The starting design was a nanobody modelled against chloroplast translation initiation factor IF-1 from Cupressales.

Target sequence: MNKKNYIIVEGLVTEAFPNGMFTVHLDNGEDVLTCISGKIRYKSIRILRGDRVKVELTPYDLRKGRIIFRCPPKSINGYDDDADVIF

Starting nanobody, numbered sequentially along its chain: EVQLVESGGGLVQPGRSLTLSCAASGFSSGSSTFGWYRQAPGKQRELVAAIDERRHVSADSVKGRFTISRDNAKNSIYLQMNSLRPEDTALYYCARHEIDPYGEEFEYWGQGTQVTVSS

Predicted starting complex, target first:
């Protein structure tokens, strides 16, 4: 019913499960259970253990989220959405 | 009666720190989350940090600079803002998000406190 704002956080994928769910260890030390967003699935972006990701959380439940972005490798000076080209 | 009263805003120079406070009263709840939101002129309100009983998070846009905390004994929620930048200039709101036993979502808002970061 009510309009809500999501909060976008970043973390590391630490587990990948056969049912398409992932555990993400957020940079603040919390673990969240996540699924991939439709955009990630539509773009055929593969999410693997060890990937850094951005996750959206609702303010009503901080325990669960959706992966919306796979971050580029951390050894570069920034993140770029266009760098997620799958071959 | 649910009440949220923000304080601690003001004019500060870039690179300085500021702590916002939110005095919260008038509720008993099961599942609830407090959030700090900000809204700059002409922009949509943005959730920058949230805290529940056990977890706190900050938005990636302010990660490393803003930290939300909670003191239940004082019924207060805080936002520590470090390394302030001009783009952090906004009206900052404290909000409480609840889910009642039937699953209905409720939100309560304070009136906001202005933070202006400029040289």

The nanobody sat around the target loop carrying Pro59, Tyr60 and Leu62. Binder Thr33 in CDR1 and Ala50, Asp52 and Arg55 in CDR2 surrounded the leucine, while CDR3 covered the tyrosine. Beside them, binder Leu47, Val57 and Ala59 lay against target Ile7 on a strand.

A structure prediction model's assessment of the interface was used to judge each change, so structures and outcomes alike were computed rather than measured. Each candidate was made from the best design so far, called the parent, and its replacements were kept only if it outranked that parent.

The first candidate changed Arg55 to His, Glu98 to Ala and Phe106 to Val. Arg55 had rested against target Glu30, Leu62 and Arg63, while the other two grazed target Tyr60. The set was predicted to impair binding severely. No reliable pose emerged, though Arg55 had the most contact to lose.

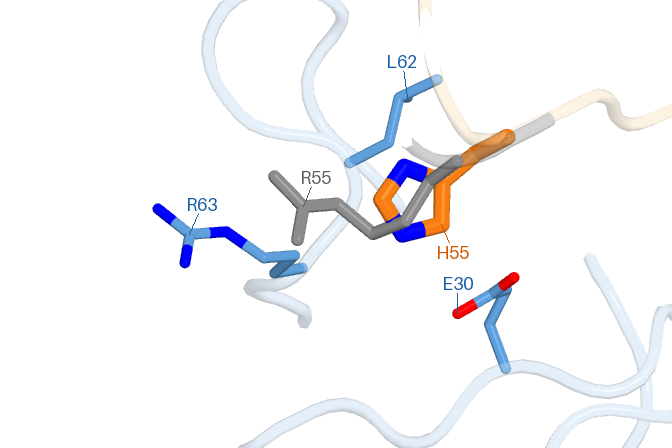
Arg55 to His beside target Glu30, Leu62 and Arg63, with the old side chain gray, the new one orange and target residues blue. These views use one predicted model apiece and draw its polar contacts as dashes; the description keeps to bonds found in a majority of the models.

Next came Ala50 to Lys and Arg54 to His. The alanine had packed against target Leu62, and the arginine had brushed target Glu30. Predicted binding was greatly impaired, and the nanobody could not be placed with confidence. A long, charged lysine probably fitted poorly where a methyl group had met a leucine.

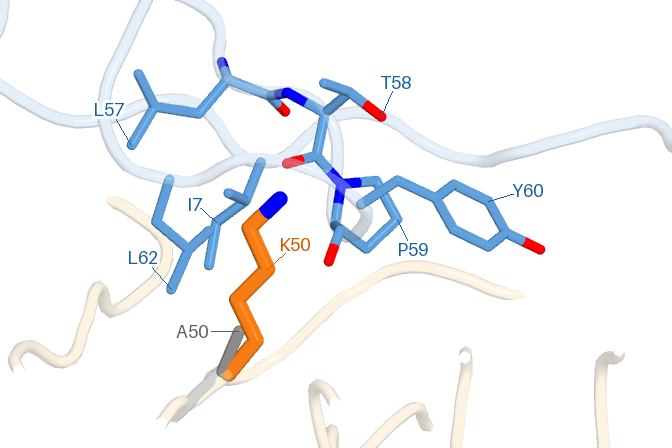
Ala50 to Lys, overlaid on the parent's pose near target Ile7, Pro59 and Leu62.

Ile51 to Thr, Asp52 to Glu and Phe106 to Met were tried together. Of the old residues, only Asp52 had made substantial contact, with target Leu62. A large impairment of binding was predicted. The longer glutamate may have crowded that leucine, but the pose was too uncertain to tell.

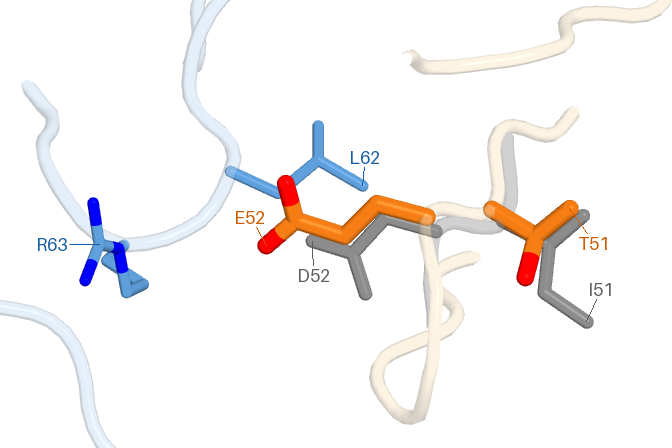
Asp52 to Glu and Ile51 to Thr, with target Leu62 and Arg63.

Another candidate combined Thr33 to Ser, Glu105 to Asp and Phe106 to Glu. Thr33 had touched target Pro59 and Leu62 and hydrogen-bonded to the proline's backbone, while Glu105 had met target Tyr60 and formed a salt bridge with target Lys4. This was predicted to impair binding. The pose was unresolved, leaving the loss of threonine's methyl group as just one possible cause.

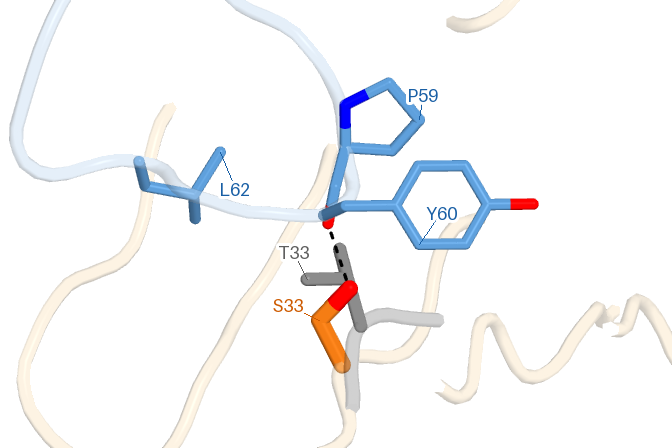
Thr33 to Ser beside target Pro59, Tyr60 and Leu62.

Arg54 to Val was paired with His97 to Phe. The histidine had lain against target Pro59 and Tyr60, hydrogen-bonding to the latter. Predicted binding was essentially unchanged, so the parent stayed. Phenylalanine kept the packing without the hydrogen bond, suggesting that this bond was dispensable. Elsewhere, binder Tyr37 gained hydrogen bonds to target Asn5, while salt bridges to target Lys4 and Asp27 disappeared.

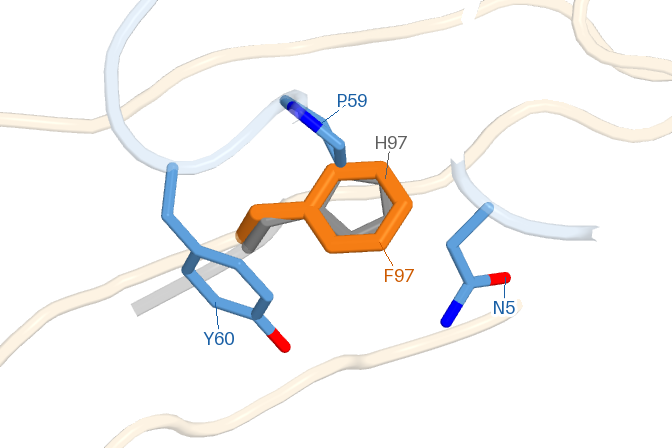
His97 to Phe with target Asn5, Pro59 and Tyr60.

Thr33 to Met, Glu105 to Ile and Phe106 to Val revisited the residues facing target Lys4, Pro59, Tyr60 and Leu62. The model predicted impaired binding and offered no dependable pose. Methionine lacks threonine's hydroxyl and compact shape, either of which may have mattered against this loop.

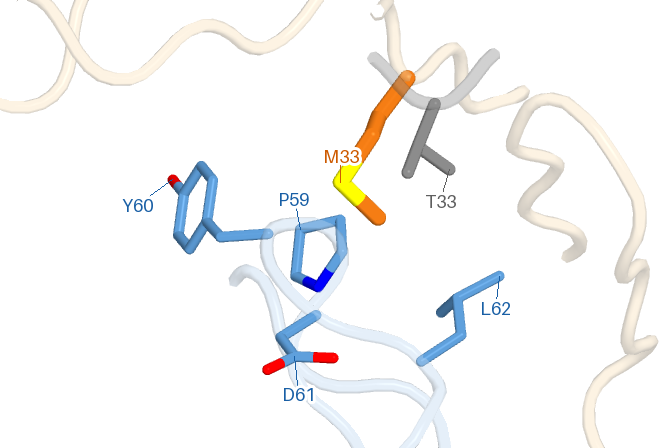
Thr33 to Met near target Pro59, Tyr60, Asp61 and Leu62.

The next candidate carried Arg54 to Thr, Ile99 to Lys and Glu104 to Gly. Arg54 had skimmed target Glu30, Ile99 had leaned on target Tyr60, and Glu104 had no steady partner. Together they were predicted to improve binding, and this became the parent. The contacts did not explain the gain: Thr54 and Lys99 touched the target only lightly, Gly104 made no lasting contact, and binder Glu105 lost its salt bridge.

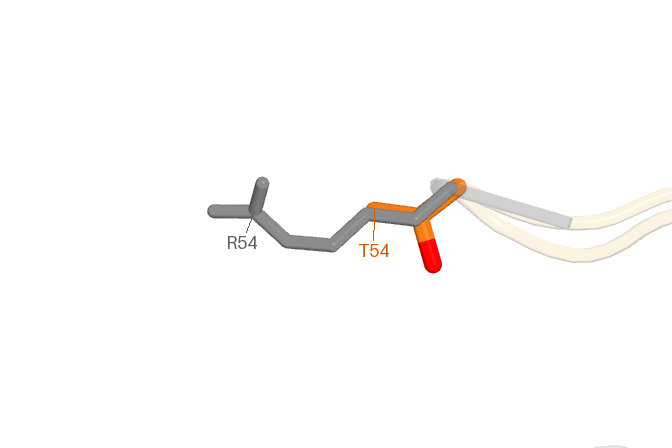
Arg54 to Thr, with no target residue close enough to draw.

Asp52 to Arg and Arg55 to Leu altered two neighbours of target Leu62. In this parent, Arg55 also formed a salt bridge with target Glu30 and a hydrogen bond to the backbone of target Asp31. The pair was predicted to impair binding sharply. No trustworthy pose remained, but reversing the charge at binder position 52 may have repelled nearby target Arg63.

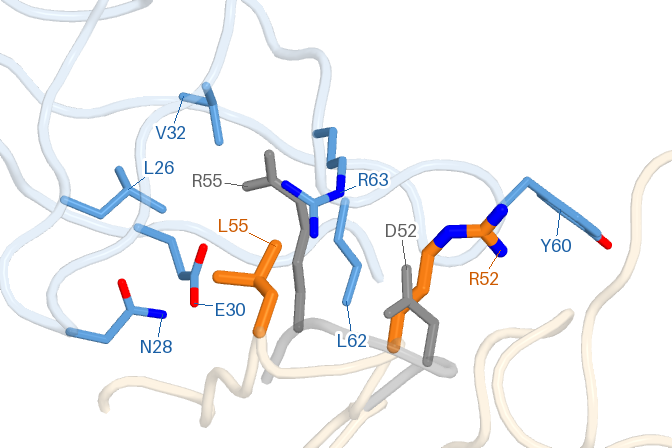
Arg55 to Leu and Asp52 to Arg among target Glu30, Leu62 and Arg63.

The same positions changed again, Asp52 to Asn and Arg55 to Tyr, along with Val57 to Ile. The valine had contacted target Ile7 and Leu57. Binding was heavily impaired in the prediction. Asn52 and Tyr55 still met target Leu62, but the salt bridge to target Glu30 was gone, and Ile57 lay against target Val9 and Asn28 instead. Disturbed packing on the strands may have contributed.

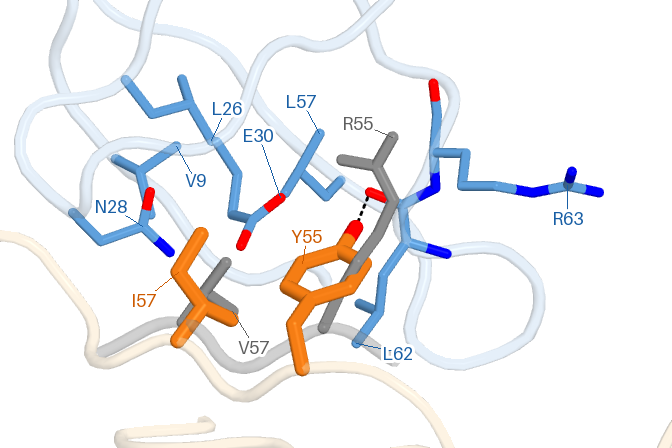
Arg55 to Tyr and Val57 to Ile, with target Val9, Asn28, Glu30 and Leu62.

Arg55 to Trp came with Glu98 to Lys and Glu105 to Leu, exchanging the partner of target Glu30 and two acidic residues near target Tyr60. These replacements were predicted to impair binding. Tryptophan spread onto target Leu26, Asn28 and Val32 but lacked arginine's polar bonds, so broader contact apparently did not ensure a better fit.

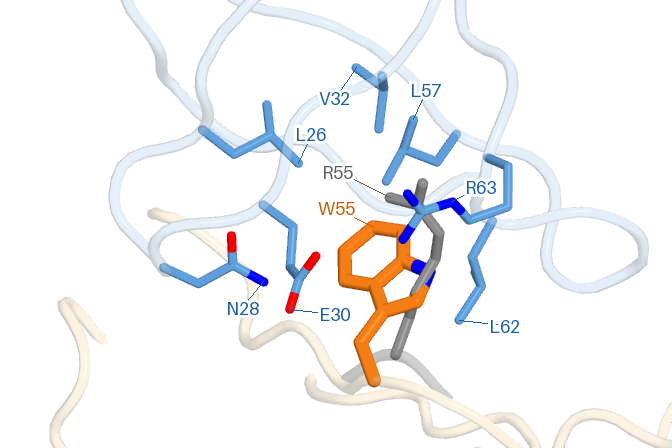
Arg55 to Trp among target Leu26, Asn28, Glu30, Val32, Leu62 and Arg63.

Arg55 to Met and Phe106 to Ile replaced that same arginine and a ring at the fringe of target Tyr60. Predicted binding improved, and both were carried forward. Methionine retained the packing against target Glu30, Leu62 and Arg63, perhaps filling the space without placing a positive charge beside that arginine. The backbone of Ile106 hydrogen-bonded to target Tyr60, and binder Lys99 settled against it too, so either replacement could have helped.

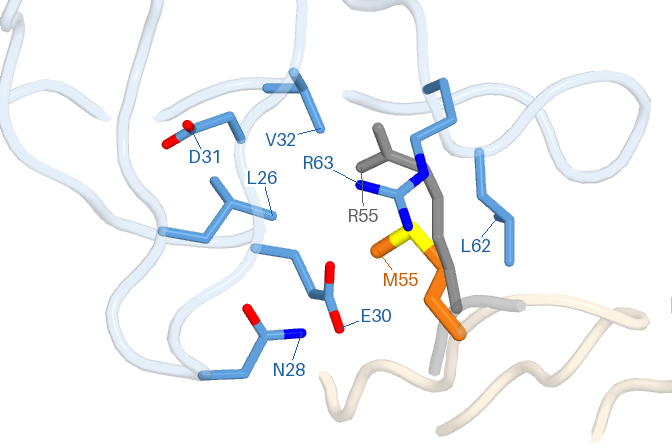
Arg55 to Met beside target Glu30, Asp31, Leu62 and Arg63.

Ala59 to Phe and Ile106 to Trp enlarged residues that had contacted target Ile7 and Tyr60, respectively. The prediction was a severe impairment of binding, with no settled pose. There may have been too little room for one or both rings.

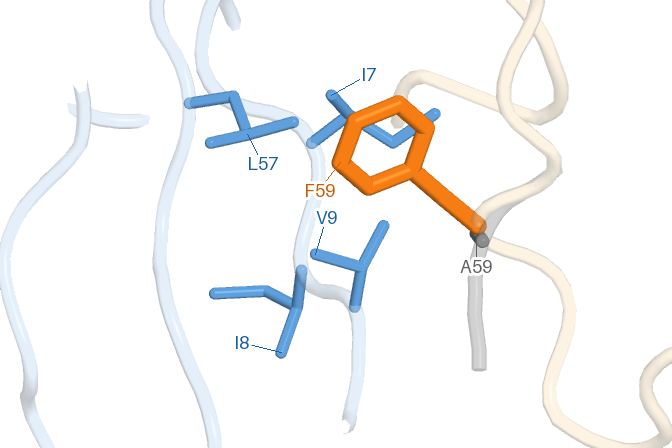
Ala59 to Phe, overlaid on the parent's pose near target Ile7, Ile8, Val9 and Leu57.

Met55 to Phe and Ile106 to Thr followed, at the contacts with target Glu30, Leu62, Arg63 and Tyr60. They were predicted to impair binding. Phenylalanine kept methionine's neighbours, while Thr106 lost the backbone hydrogen bond. A rigid ring at position 55 may have adapted less well than a flexible chain.

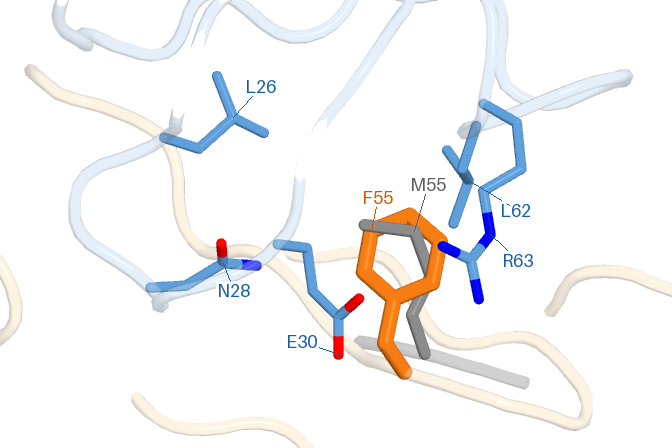
Met55 to Phe with target Glu30, Leu62 and Arg63.

Asp52 to Trp, Val57 to Leu and Glu105 to Lys changed residues resting on target Leu62, Ile7 and Tyr60, in that order. Modelled binding was greatly impaired. The complex could not be confidently arranged, possibly because CDR2 could not accommodate the added bulk.

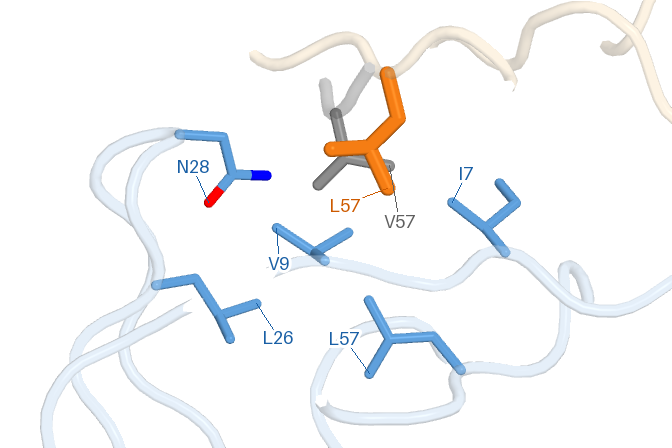
Val57 to Leu near target Ile7, Val9 and Leu57.

A further candidate joined His56 to Asn, His97 to Leu and Glu105 to Trp. His56 had bonded through its backbone to target Asn28, and the other two had flanked target Tyr60. Predicted binding held about level, and the parent was retained. Asn56 preserved the backbone bond, and Leu97 and Trp105 preserved the packing, again suggesting that a nonpolar side chain sufficed at position 97.

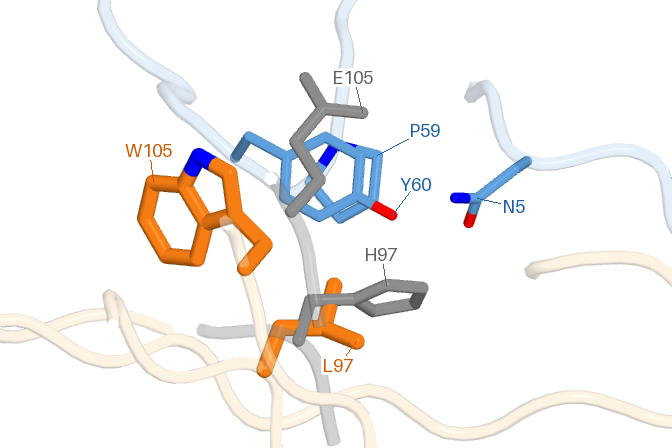
His97 to Leu and Glu105 to Trp, with target Asn5, Pro59 and Tyr60.

Thr54 to Val, His56 to Gly and Glu98 to Val were then combined. Apart from the histidine's backbone bond, these residues had made only glancing contact with target Glu30, Arg63 and Tyr60. The combination was predicted to impair binding. Those contacts all survived and so offered no explanation, although glycine may have loosened CDR2.

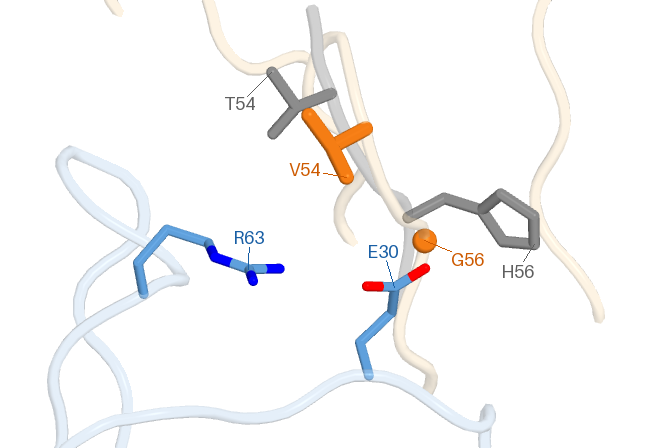
Thr54 to Val and His56 to Gly near target Glu30 and Arg63.

Thr54 to Val appeared again with Met55 to Arg and Ser58 to Tyr. Met55 had been the main contact of the three, while Ser58 had just reached target Ile7, Ile8 and Val9. A steep impairment of binding was predicted. With no credible pose, the cause was unclear, especially as arginine had served at position 55 in earlier parents.

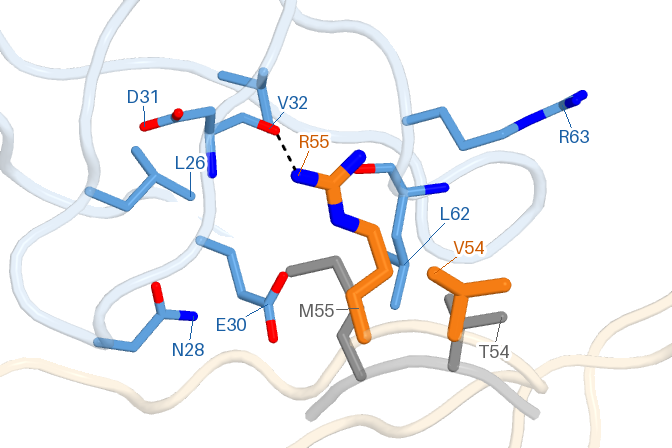
Met55 to Arg and Thr54 to Val, with target Glu30, Leu62 and Arg63.

Met55 to Ile, Val57 to Trp and Glu107 to Trp came next. The first two had pressed on target Leu62 and Ile7, respectively, and Glu107 had brushed target Asn5 and Tyr60. This candidate was predicted to impair binding drastically, and its placement was uncertain. Tryptophan was plausibly too large for the valine's place against the strand.

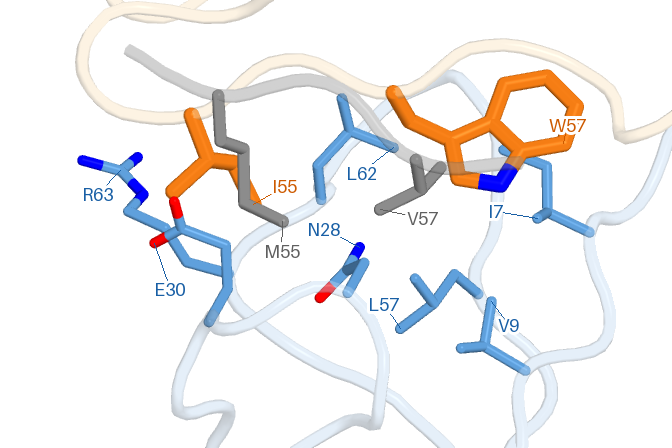
Met55 to Ile and Val57 to Trp among target Ile7, Val9, Glu30 and Leu62.

Ser58 to Tyr was also tried with His97 to Ile and Ile106 to Met. The serine had bordered the target strand, and both other residues had hydrogen-bonded to target Tyr60. The trio was predicted to improve binding and was kept. Ile97 packed against target Pro59 and Tyr60, Tyr58 remained peripheral, and Met106 had no steady contact. Binder Tyr37 and Arg45 gained contacts along target Lys3 to Asn5, while binder Ala59, Asp60 and Lys63 lost ones with target Ile7, Ile8 and Asp27. The benefit may have come from this shift, although similar new contacts had accompanied Leu97 without a gain.

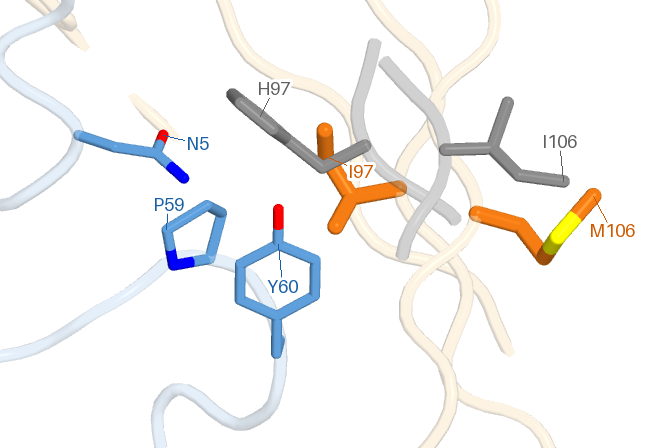
His97 to Ile and Ile106 to Met, with target Asn5, Pro59 and Tyr60.

That candidate was the best overall, with a confidently modelled interface and predicted binding far better than at the start. Its accumulated replacements were Thr54, Met55, Tyr58, Ile97, Lys99, Gly104 and Met106.

Final nanobody: EVQLVESGGGLVQPGRSLTLSCAASGFSSGSSTFGWYRQAPGKQRELVAAIDETMHVYADSVKGRFTISRDNAKNSIYLQMNSLRPEDTALYYCARIEKDPYGGEMEYWGQGTQVTVSS

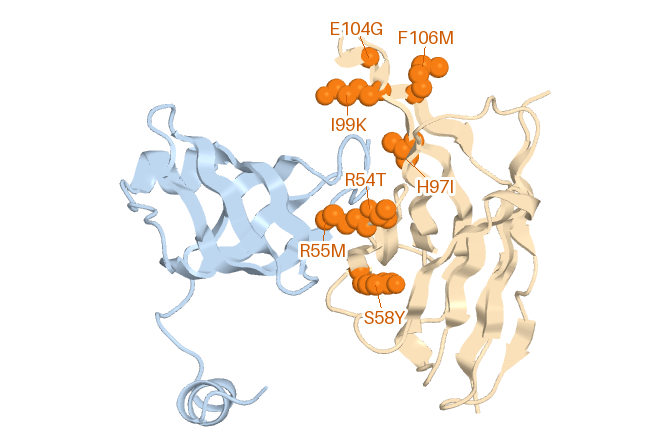
The final complex, with the target pale blue, the binder pale orange and side chains that differ from the start as orange spheres.

For this target, the predictions favored a binder that enclosed the Pro59, Tyr60 and Leu62 loop with compact residues: Thr33, Ala50 and Asp52, plus a nonpolar side chain such as isoleucine at 97. In the final model, binder Asp52 and Thr54 also gave target Arg63 polar partners. Binder position 55 appeared to suit a flexible, unbranched chain such as methionine, and position 57 a small hydrophobic valine against target Ile7 and Val9. Framework residues Tyr37 and Gln44 to Leu47 held the target's N-terminal segment, partly through backbone hydrogen bonds.

The predictions disfavored candidates with rings or branched chains at binder position 55, larger residues at 50, 57 or 59, or replacements of Thr33 or Asp52. Because every candidate changed several residues, these preferences were inferred from combinations and not established for any single replacement.